# Nanobody design review: the Streptococcus suis DUF1642 domain-containing protein

The target is a DUF1642 domain-containing protein from Streptococcus suis.

Target sequence: AWLDGYEVEQEQLYTVEIPNNGGTLILACINHAIKLVDGNKHLPGKFTKESIEYAGFDWALKWAKPAEVE

Starting nanobody, numbered sequentially rather than by an antibody scheme: QVQLQESGGGLVQAGGSLRLSCAASGRSISRDAAGWFRQAPGKEREFVAAINSRGESLYDADSVKGRFAISRDNAKNTVYLQMNSLKPEDTAVYYCAAFESASSSNPHDGKDYWGQGTQVTVSS

Folding the sequences together gives this model.
Amino acid sequence: AWLDGYEVEQEQLYTVEIPNNGGTLILACINHAIKLVDGNKHLPGKFTKESIEYAGFDWALKWAKPAEVE
Amino acid sequence: QVQLQESGGGLVQAGGSLRLSCAASGRSISRDAAGWFRQAPGKEREFVAAINSRGESLYDADSVKGRFAISRDNAKNTVYLQMNSLKPEDTAVYYCAAFESASSSNPHDGKDYWGQGTQVTVSS
Repeated sequence: AWLDGYEVEQEQLYTVEIPNNGGTLILACINHAIKLVDGNKHLPGKFTKESIEYAGFDWALKWAKPAEVE
Repeated sequence: QVQLQESGGGLVQAGGSLRLSCAASGRSISRDAAGWFRQAPGKEREFVAAINSRGESLYDADSVKGRFAISRDNAKNTVYLQMNSLKPEDTAVYYCAAFESASSSNPHDGKDYWGQGTQVTVSS
């Protein structure tokens, strides 16, 4: 049922995984910041497109894949 | 036609320094992120360092951390890699790449541009 007559669209989240040296580099949240890190050591974080762009990773959006929103 | 041309490679003794340059022609790369990669004989290509369009470092491989520094000069349409304290294991062909910014309406449209590579050989 509607509350207040509004429906708020959820923002789409993405994971970013870049092939590298037999594995991947991924974007993850490390110490409250988006960082590019080794995918063998970290799980990919889920981020909005806007947060990825703000962190300076707009160039990496070509490797972005939609992620499930819970 | 867009071209990236690396220069500054060569033979250097261990402990020495080199500065690689990557000059772009055919388009401005000032809005692109850029990176350096390397490939040693018999090994897969390794991402070495990355820089965003604002000149902020985004990534340094653990193997080069504290020794290499990426930078750029957008007025010269050029990206640099300063390599200090060189070791024999740094011997490789070094490639420059520019990563075209994805459009806001289609994030997968960005193109990658690659140079032909420059050889760096570090002797003991």

Every structure and outcome here is a computed view of the interface, not a laboratory measurement.

## Tyr59Phe

Tyr59, in the binder's CDR2, rests against the target's Leu25 and Leu36. With Tyr59Phe present, the binder's hold on the target is predicted to stay about the same, and the starting design remains the baseline. The variant's pose is too uncertain to assign contacts, but the result suggests that the hydroxyl is dispensable.

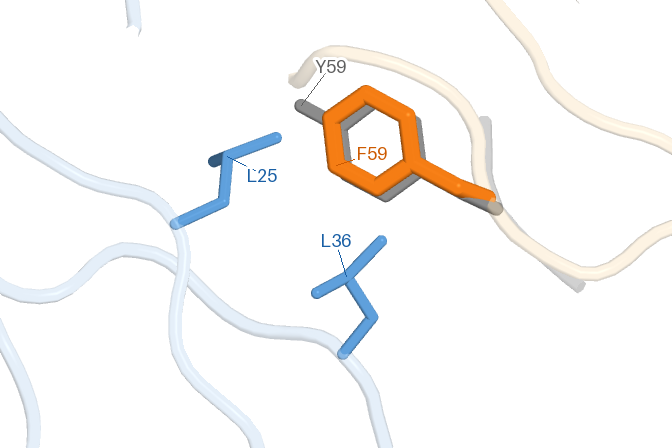
Tyr59Phe beside target Leu25 and Leu36, with the old side chain in gray, the new one in orange and target residues in blue. Dashes in these pictures mark polar contacts in a single prediction; only those that persist from model to model count as bonds in the text.

## Ser105Pro

Ser105, in the binder's CDR3, only grazes target Lys49. The predicted effect of Ser105Pro on binding is neutral, so it is not kept. The proline lies against target Tyr14 and Ala64, and binder Ser103 gains a backbone hydrogen bond to Lys49. Why these added contacts bring no benefit is unclear.

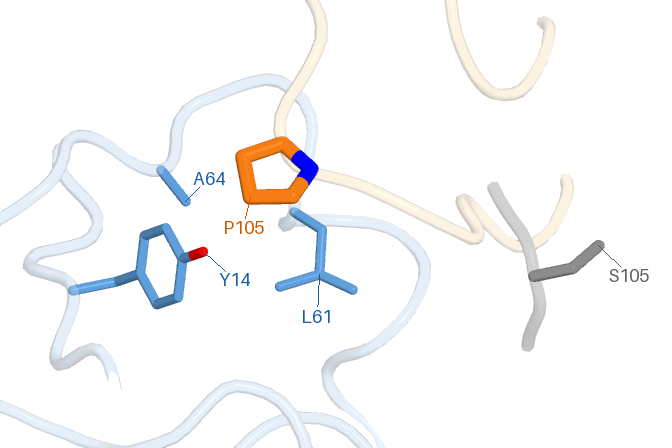
Ser105Pro with target Tyr14, Leu61 and Ala64, the old binder overlaid on the new pose.

## Asp112Lys

Asp112 of CDR3 forms a salt bridge with target Lys62. The modelled interaction between the target and the Asp112Lys variant suffers, and aspartate stays. No reliable pose emerges, but reversing the charge probably turns attraction to Lys62 into repulsion.

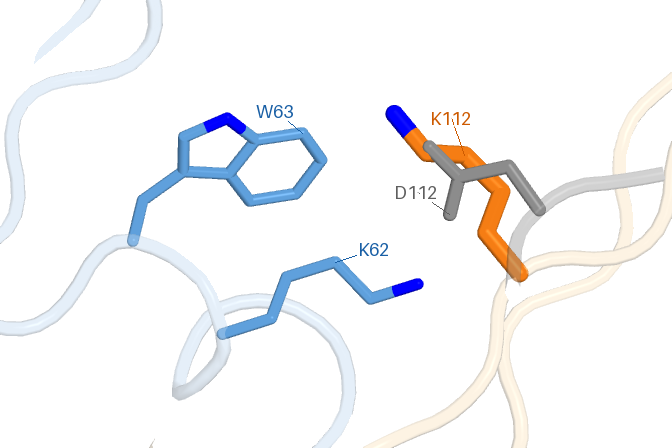
Asp112Lys beside target Lys62 and Trp63.

## Arg54Phe

Arg54 of CDR2 makes no consistent contact with the target. The Arg54Phe design is predicted to bind about as strongly as the baseline and is set aside. Its placement is uncertain, and nothing suggests that the ring finds a useful hydrophobic partner.

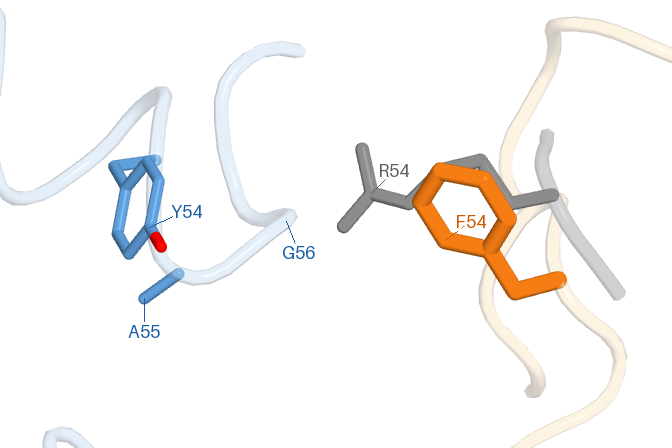
Arg54Phe with target Tyr54, Ala55 and Gly56.

## Ser103Thr

Ser103Thr adds a methyl group to a CDR3 residue that has no stable target partner in the baseline. The prediction is a probable wash, and serine stays. Threonine finds no lasting contact either, which likely explains the indifference.

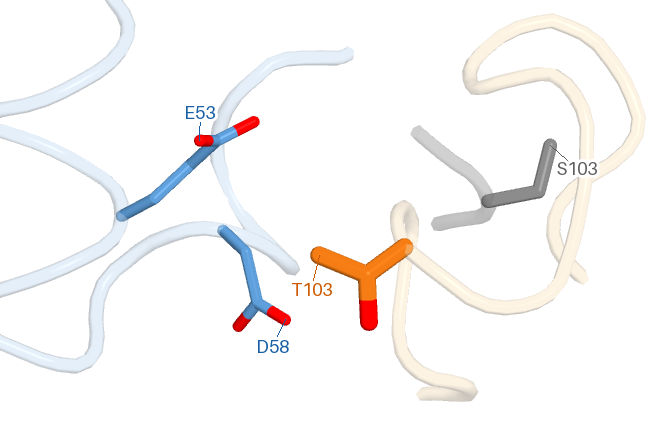
Ser103Thr with target Glu53 and Asp58, the old binder overlaid on the new pose.

## Arg54Lys

This mutation keeps the positive charge of Arg54, the unengaged CDR2 residue, on a shorter side chain. With Arg54Lys in place, the binder's grip is expected to hold steady, so the baseline stands. Lysine is also unengaged, and together with the phenylalanine result this suggests that the position contributes little.

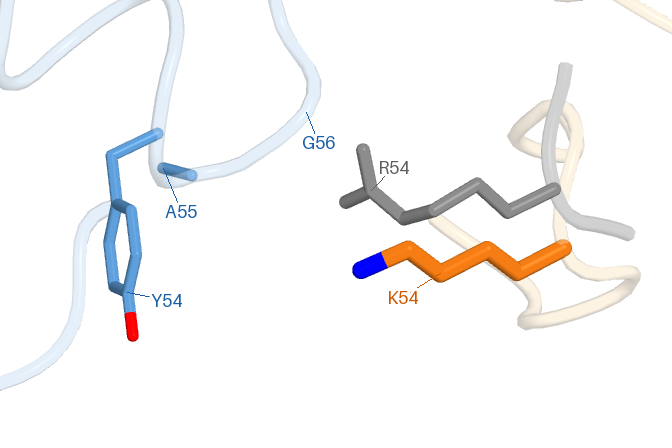
Arg54Lys with target Tyr54, Ala55 and Gly56.

## Phe99Gly

Phe99 of CDR3 sits against target Trp59 and Trp63. The computed effect of Phe99Gly on binding is unfavorable, and the mutation is dropped. The variant cannot be placed with confidence. Removing the side chain presumably leaves hydrophobic surface uncovered, and glycine may also loosen the loop.

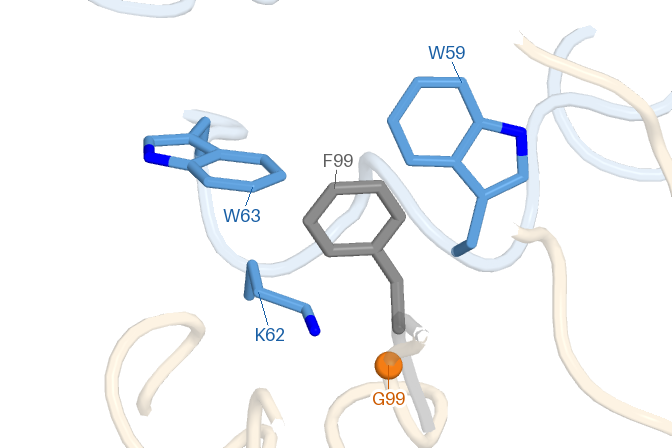
Phe99Gly with target Trp59, Lys62 and Trp63, the variant overlaid on the earlier design's pose.

## His108Ser

His108 of CDR3 leans on target Lys62. The predicted interaction with the His108Ser variant is essentially unaffected, and the baseline is unchanged. Serine just brushes Lys62. In the binder's framework, Phe47 gains contact with target Trp59, while Arg45 loses its backbone hydrogen bond to target Asn21. These shifts may cancel, or the histidine may simply add little.

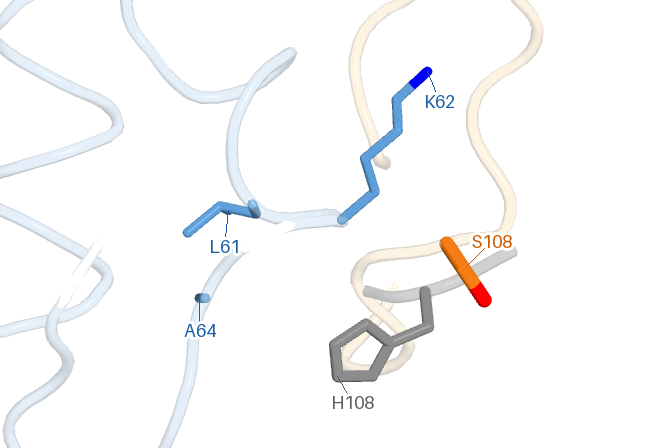
His108Ser beside target Leu61, Lys62 and Ala64.

## Ser101Ala

Ser101 of CDR3 hydrogen-bonds to target Asp58. The Ser101Ala design is computed to bind about as well as the baseline and is not adopted. Alanine gives up the bond and only skims target Asp58 and Trp59. The bond therefore seems to be worth little, perhaps because water can replace it.

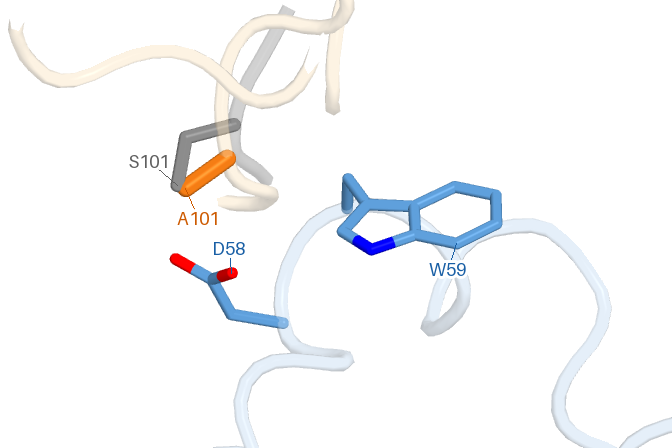
Ser101Ala beside target Asp58 and Trp59.

## Ala102Pro

Ala102 of CDR3 makes only glancing contact with target Asp58. For Ala102Pro, the prediction is a probable improvement, and this design becomes the baseline. Proline settles against Asp58. Its ring offers more contact surface and restricts the backbone, which may hold the loop in a shape that suits the target.

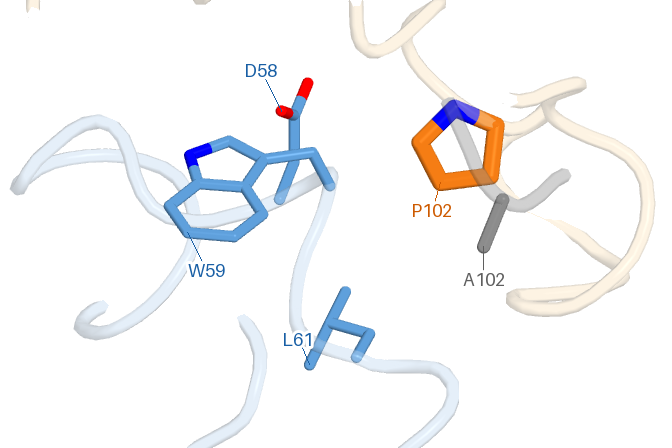
Ala102Pro with target Asp58, Trp59 and Leu61.

## Tyr59Lys

This mutation puts a charge where the binder's Tyr59 covers target Leu25 and Leu36. With Tyr59Lys present, the binder's hold is predicted to loosen greatly, so tyrosine stays. There is no dependable pose, but a flexible, charged side chain is probably a poor match for these nonpolar strand residues.

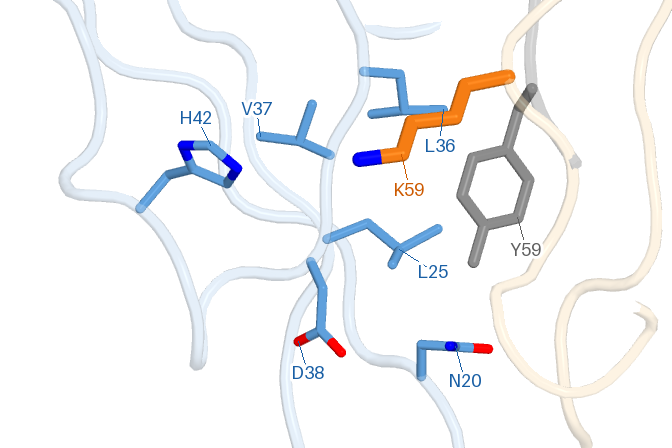
Tyr59Lys with target Asn20, Leu25, Leu36, Val37, Asp38 and His42, the variant overlaid on the earlier design's pose.

## Tyr59Leu

Tyr59Leu offers the same target leucines an aliphatic side chain in place of the CDR2 ring. Its modelled effect on binding is strongly unfavorable, and it is discarded. The new contacts are uncertain. Since phenylalanine is tolerated while leucine and lysine are not, the patch seems to need the reach and flat face of an aromatic ring.

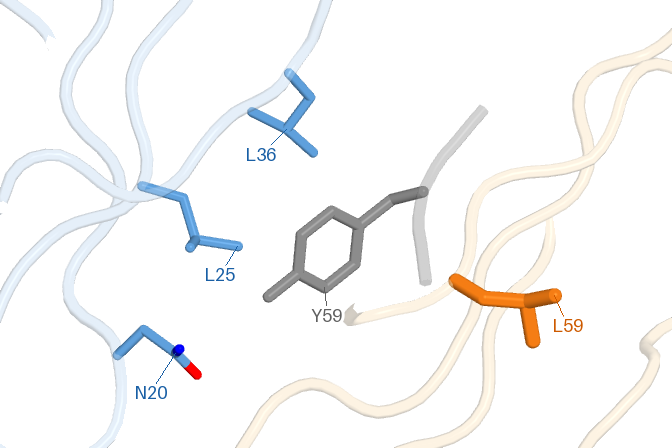
Tyr59Leu with target Asn20, Leu25 and Leu36, the variant overlaid on the earlier design's pose.

## Pro107Ser

Pro107 of CDR3 lies against Leu61, in a target helix. The computed interaction with the Pro107Ser variant is little changed, and proline stays. Serine keeps the Leu61 contact, so the proline ring appears unnecessary for it.

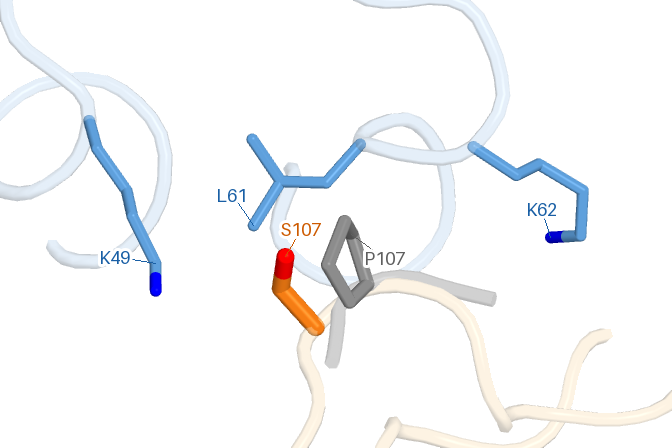
Pro107Ser with target Lys49, Leu61 and Lys62.

## Ser101Leu

Ser101Leu replaces the CDR3 hydroxyl that bonds to target Asp58 with a larger, nonpolar group. This design is predicted to bind more weakly than the baseline and is dropped. Its pose is unresolved. Alanine loses the same bond without penalty, so the likelier problem is hydrophobic bulk crowding the aspartate.

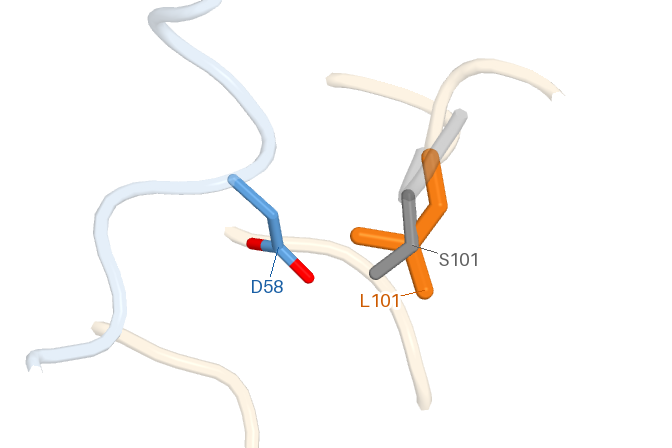
Ser101Leu beside target Asp58.

## Ala33Trp

Ala33, in the binder's CDR1, presses against target Trp59. For Ala33Trp, the prediction is a severe impairment, and alanine stays. No trustworthy pose shows the cause, but an indole probably cannot fit where a methyl group already meets the target.

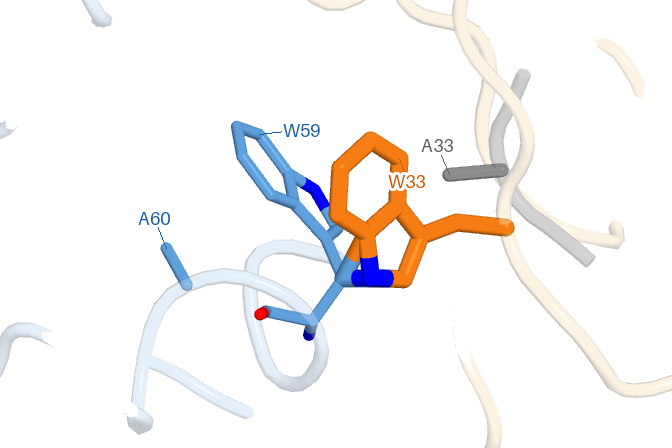
Ala33Trp with target Trp59 and Ala60.

## Phe99Leu

In the current baseline, Phe99 of CDR3 packs against target Trp59. Provided Phe99Leu is present, the binder's hold is expected to tighten, and the mutation joins Ala102Pro in the baseline. Leucine meets the same tryptophan, so the contacts alone do not explain the gain. Given the loss with glycine, the position seems to need hydrophobic bulk, and leucine's smaller, branched shape may fit better than a ring.

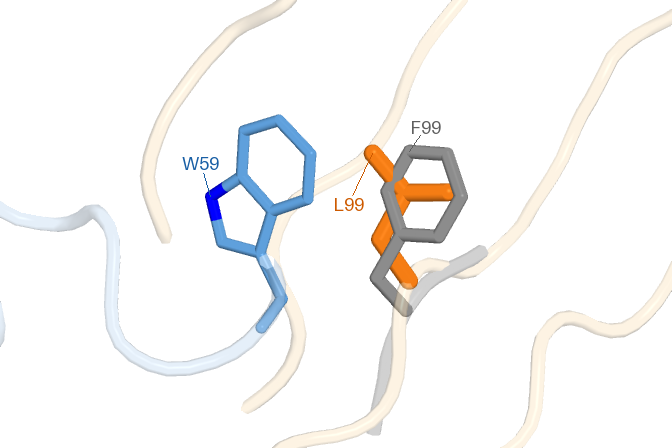
Phe99Leu beside target Trp59.

## His108Trp

His108Trp enlarges the CDR3 ring that rests on target Lys62. Its predicted effect on binding is favorable, and it is carried into the baseline. Tryptophan packs against target Tyr14, Lys49, Leu61 and Ala64. The indole likely covers a largely nonpolar patch that neither histidine nor serine can span, which would also explain why those two perform alike.

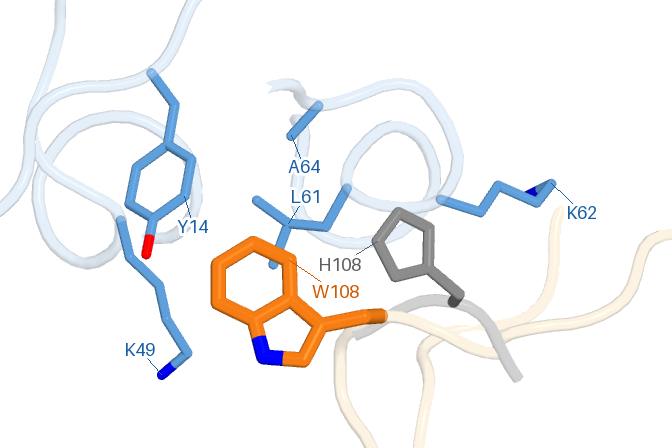
His108Trp with target Tyr14, Lys49, Leu61, Lys62 and Ala64.

## Ala33Pro

Ala33Pro places a compact ring where the CDR1 alanine meets target Trp59. The modelled interaction suffers badly, and the baseline stands. Proline still contacts Trp59. Binder Trp108 gains a backbone hydrogen bond with target Lys62, and binder Asp109 packs against that lysine, while binder Pro107 loses its contact with target Lys49. These changes hardly account for so large a loss. Proline may instead strain the backbone or crowd a tight site.

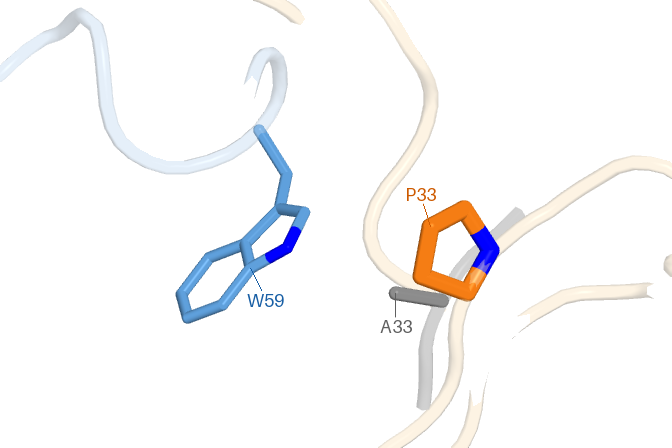
Ala33Pro beside target Trp59.

## Pro102Tyr

Pro102 of CDR3 sits against target Asp58. The Pro102Tyr design is predicted to bind far more weakly than the baseline, so proline stays. Tyrosine merely grazes target Glu53 and Asp58, although binder Ser101 gains packing against Asp58. As both alanine and tyrosine trail proline, its compact fit and backbone restraint probably matter more than added size.

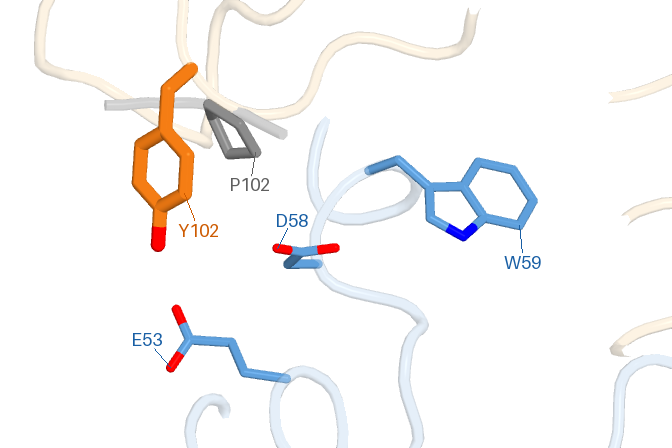
Pro102Tyr with target Glu53, Asp58 and Trp59.

## Ala102Pro, Phe99Leu and His108Trp together

The best design carries these three CDR3 mutations. It is predicted to bind far better than the starting nanobody, with moderate confidence in the modelled interface.

Final sequence: QVQLQESGGGLVQAGGSLRLSCAASGRSISRDAAGWFRQAPGKEREFVAAINSRGESLYDADSVKGRFAISRDNAKNTVYLQMNSLKPEDTAVYYCAALESPSSSNPWDGKDYWGQGTQVTVSS

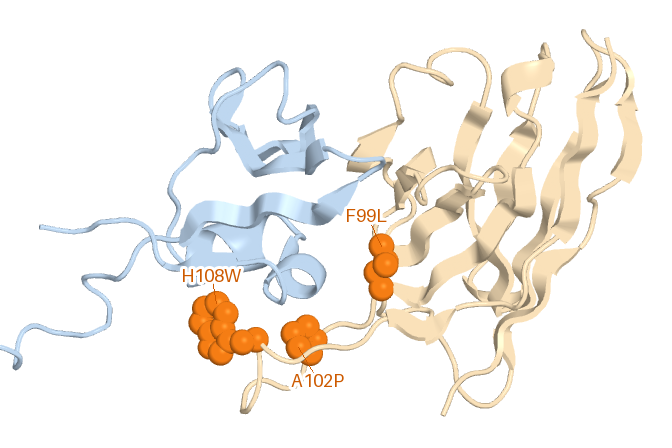
The final complex, with the target in pale blue, the binder in pale orange and the Phe99Leu, Ala102Pro and His108Trp side chains as orange spheres.

## What this target wants from a binder

The predictions favor closely fitted hydrophobic packing around target Trp59, supplied by the binder's Ala33, Phe47, Leu58 and Leu99. Binder position 33 does best as alanine, and position 99 as leucine. They also favor aromatic rings on two other target patches: tyrosine or phenylalanine at binder position 59 for Leu25 and Leu36, and tryptophan at 108 for Tyr14, Lys49, Leu61 and Ala64.

Beside target Asp58, the preferred binder has a small residue at 101 and proline at 102, and it keeps Asp112 opposite target Lys62. The binder's framework adds hydrogen bonds from Glu44, Arg45 and Phe47 to the target stretch from Asn20 to Gly22, and a salt bridge from Asp62 to target Lys41, though Asp62 also lies near the like-charged target Asp38. These framework residues and Leu58 are untested, while binder positions 54, 103, 105 and 107 tolerate the mutations tried without benefit.

In the binder, the predictions argue most strongly against tryptophan or proline at 33, lysine or leucine at 59, and tyrosine at 102. They also disfavor glycine at 99, leucine at 101 and a charge reversal at 112.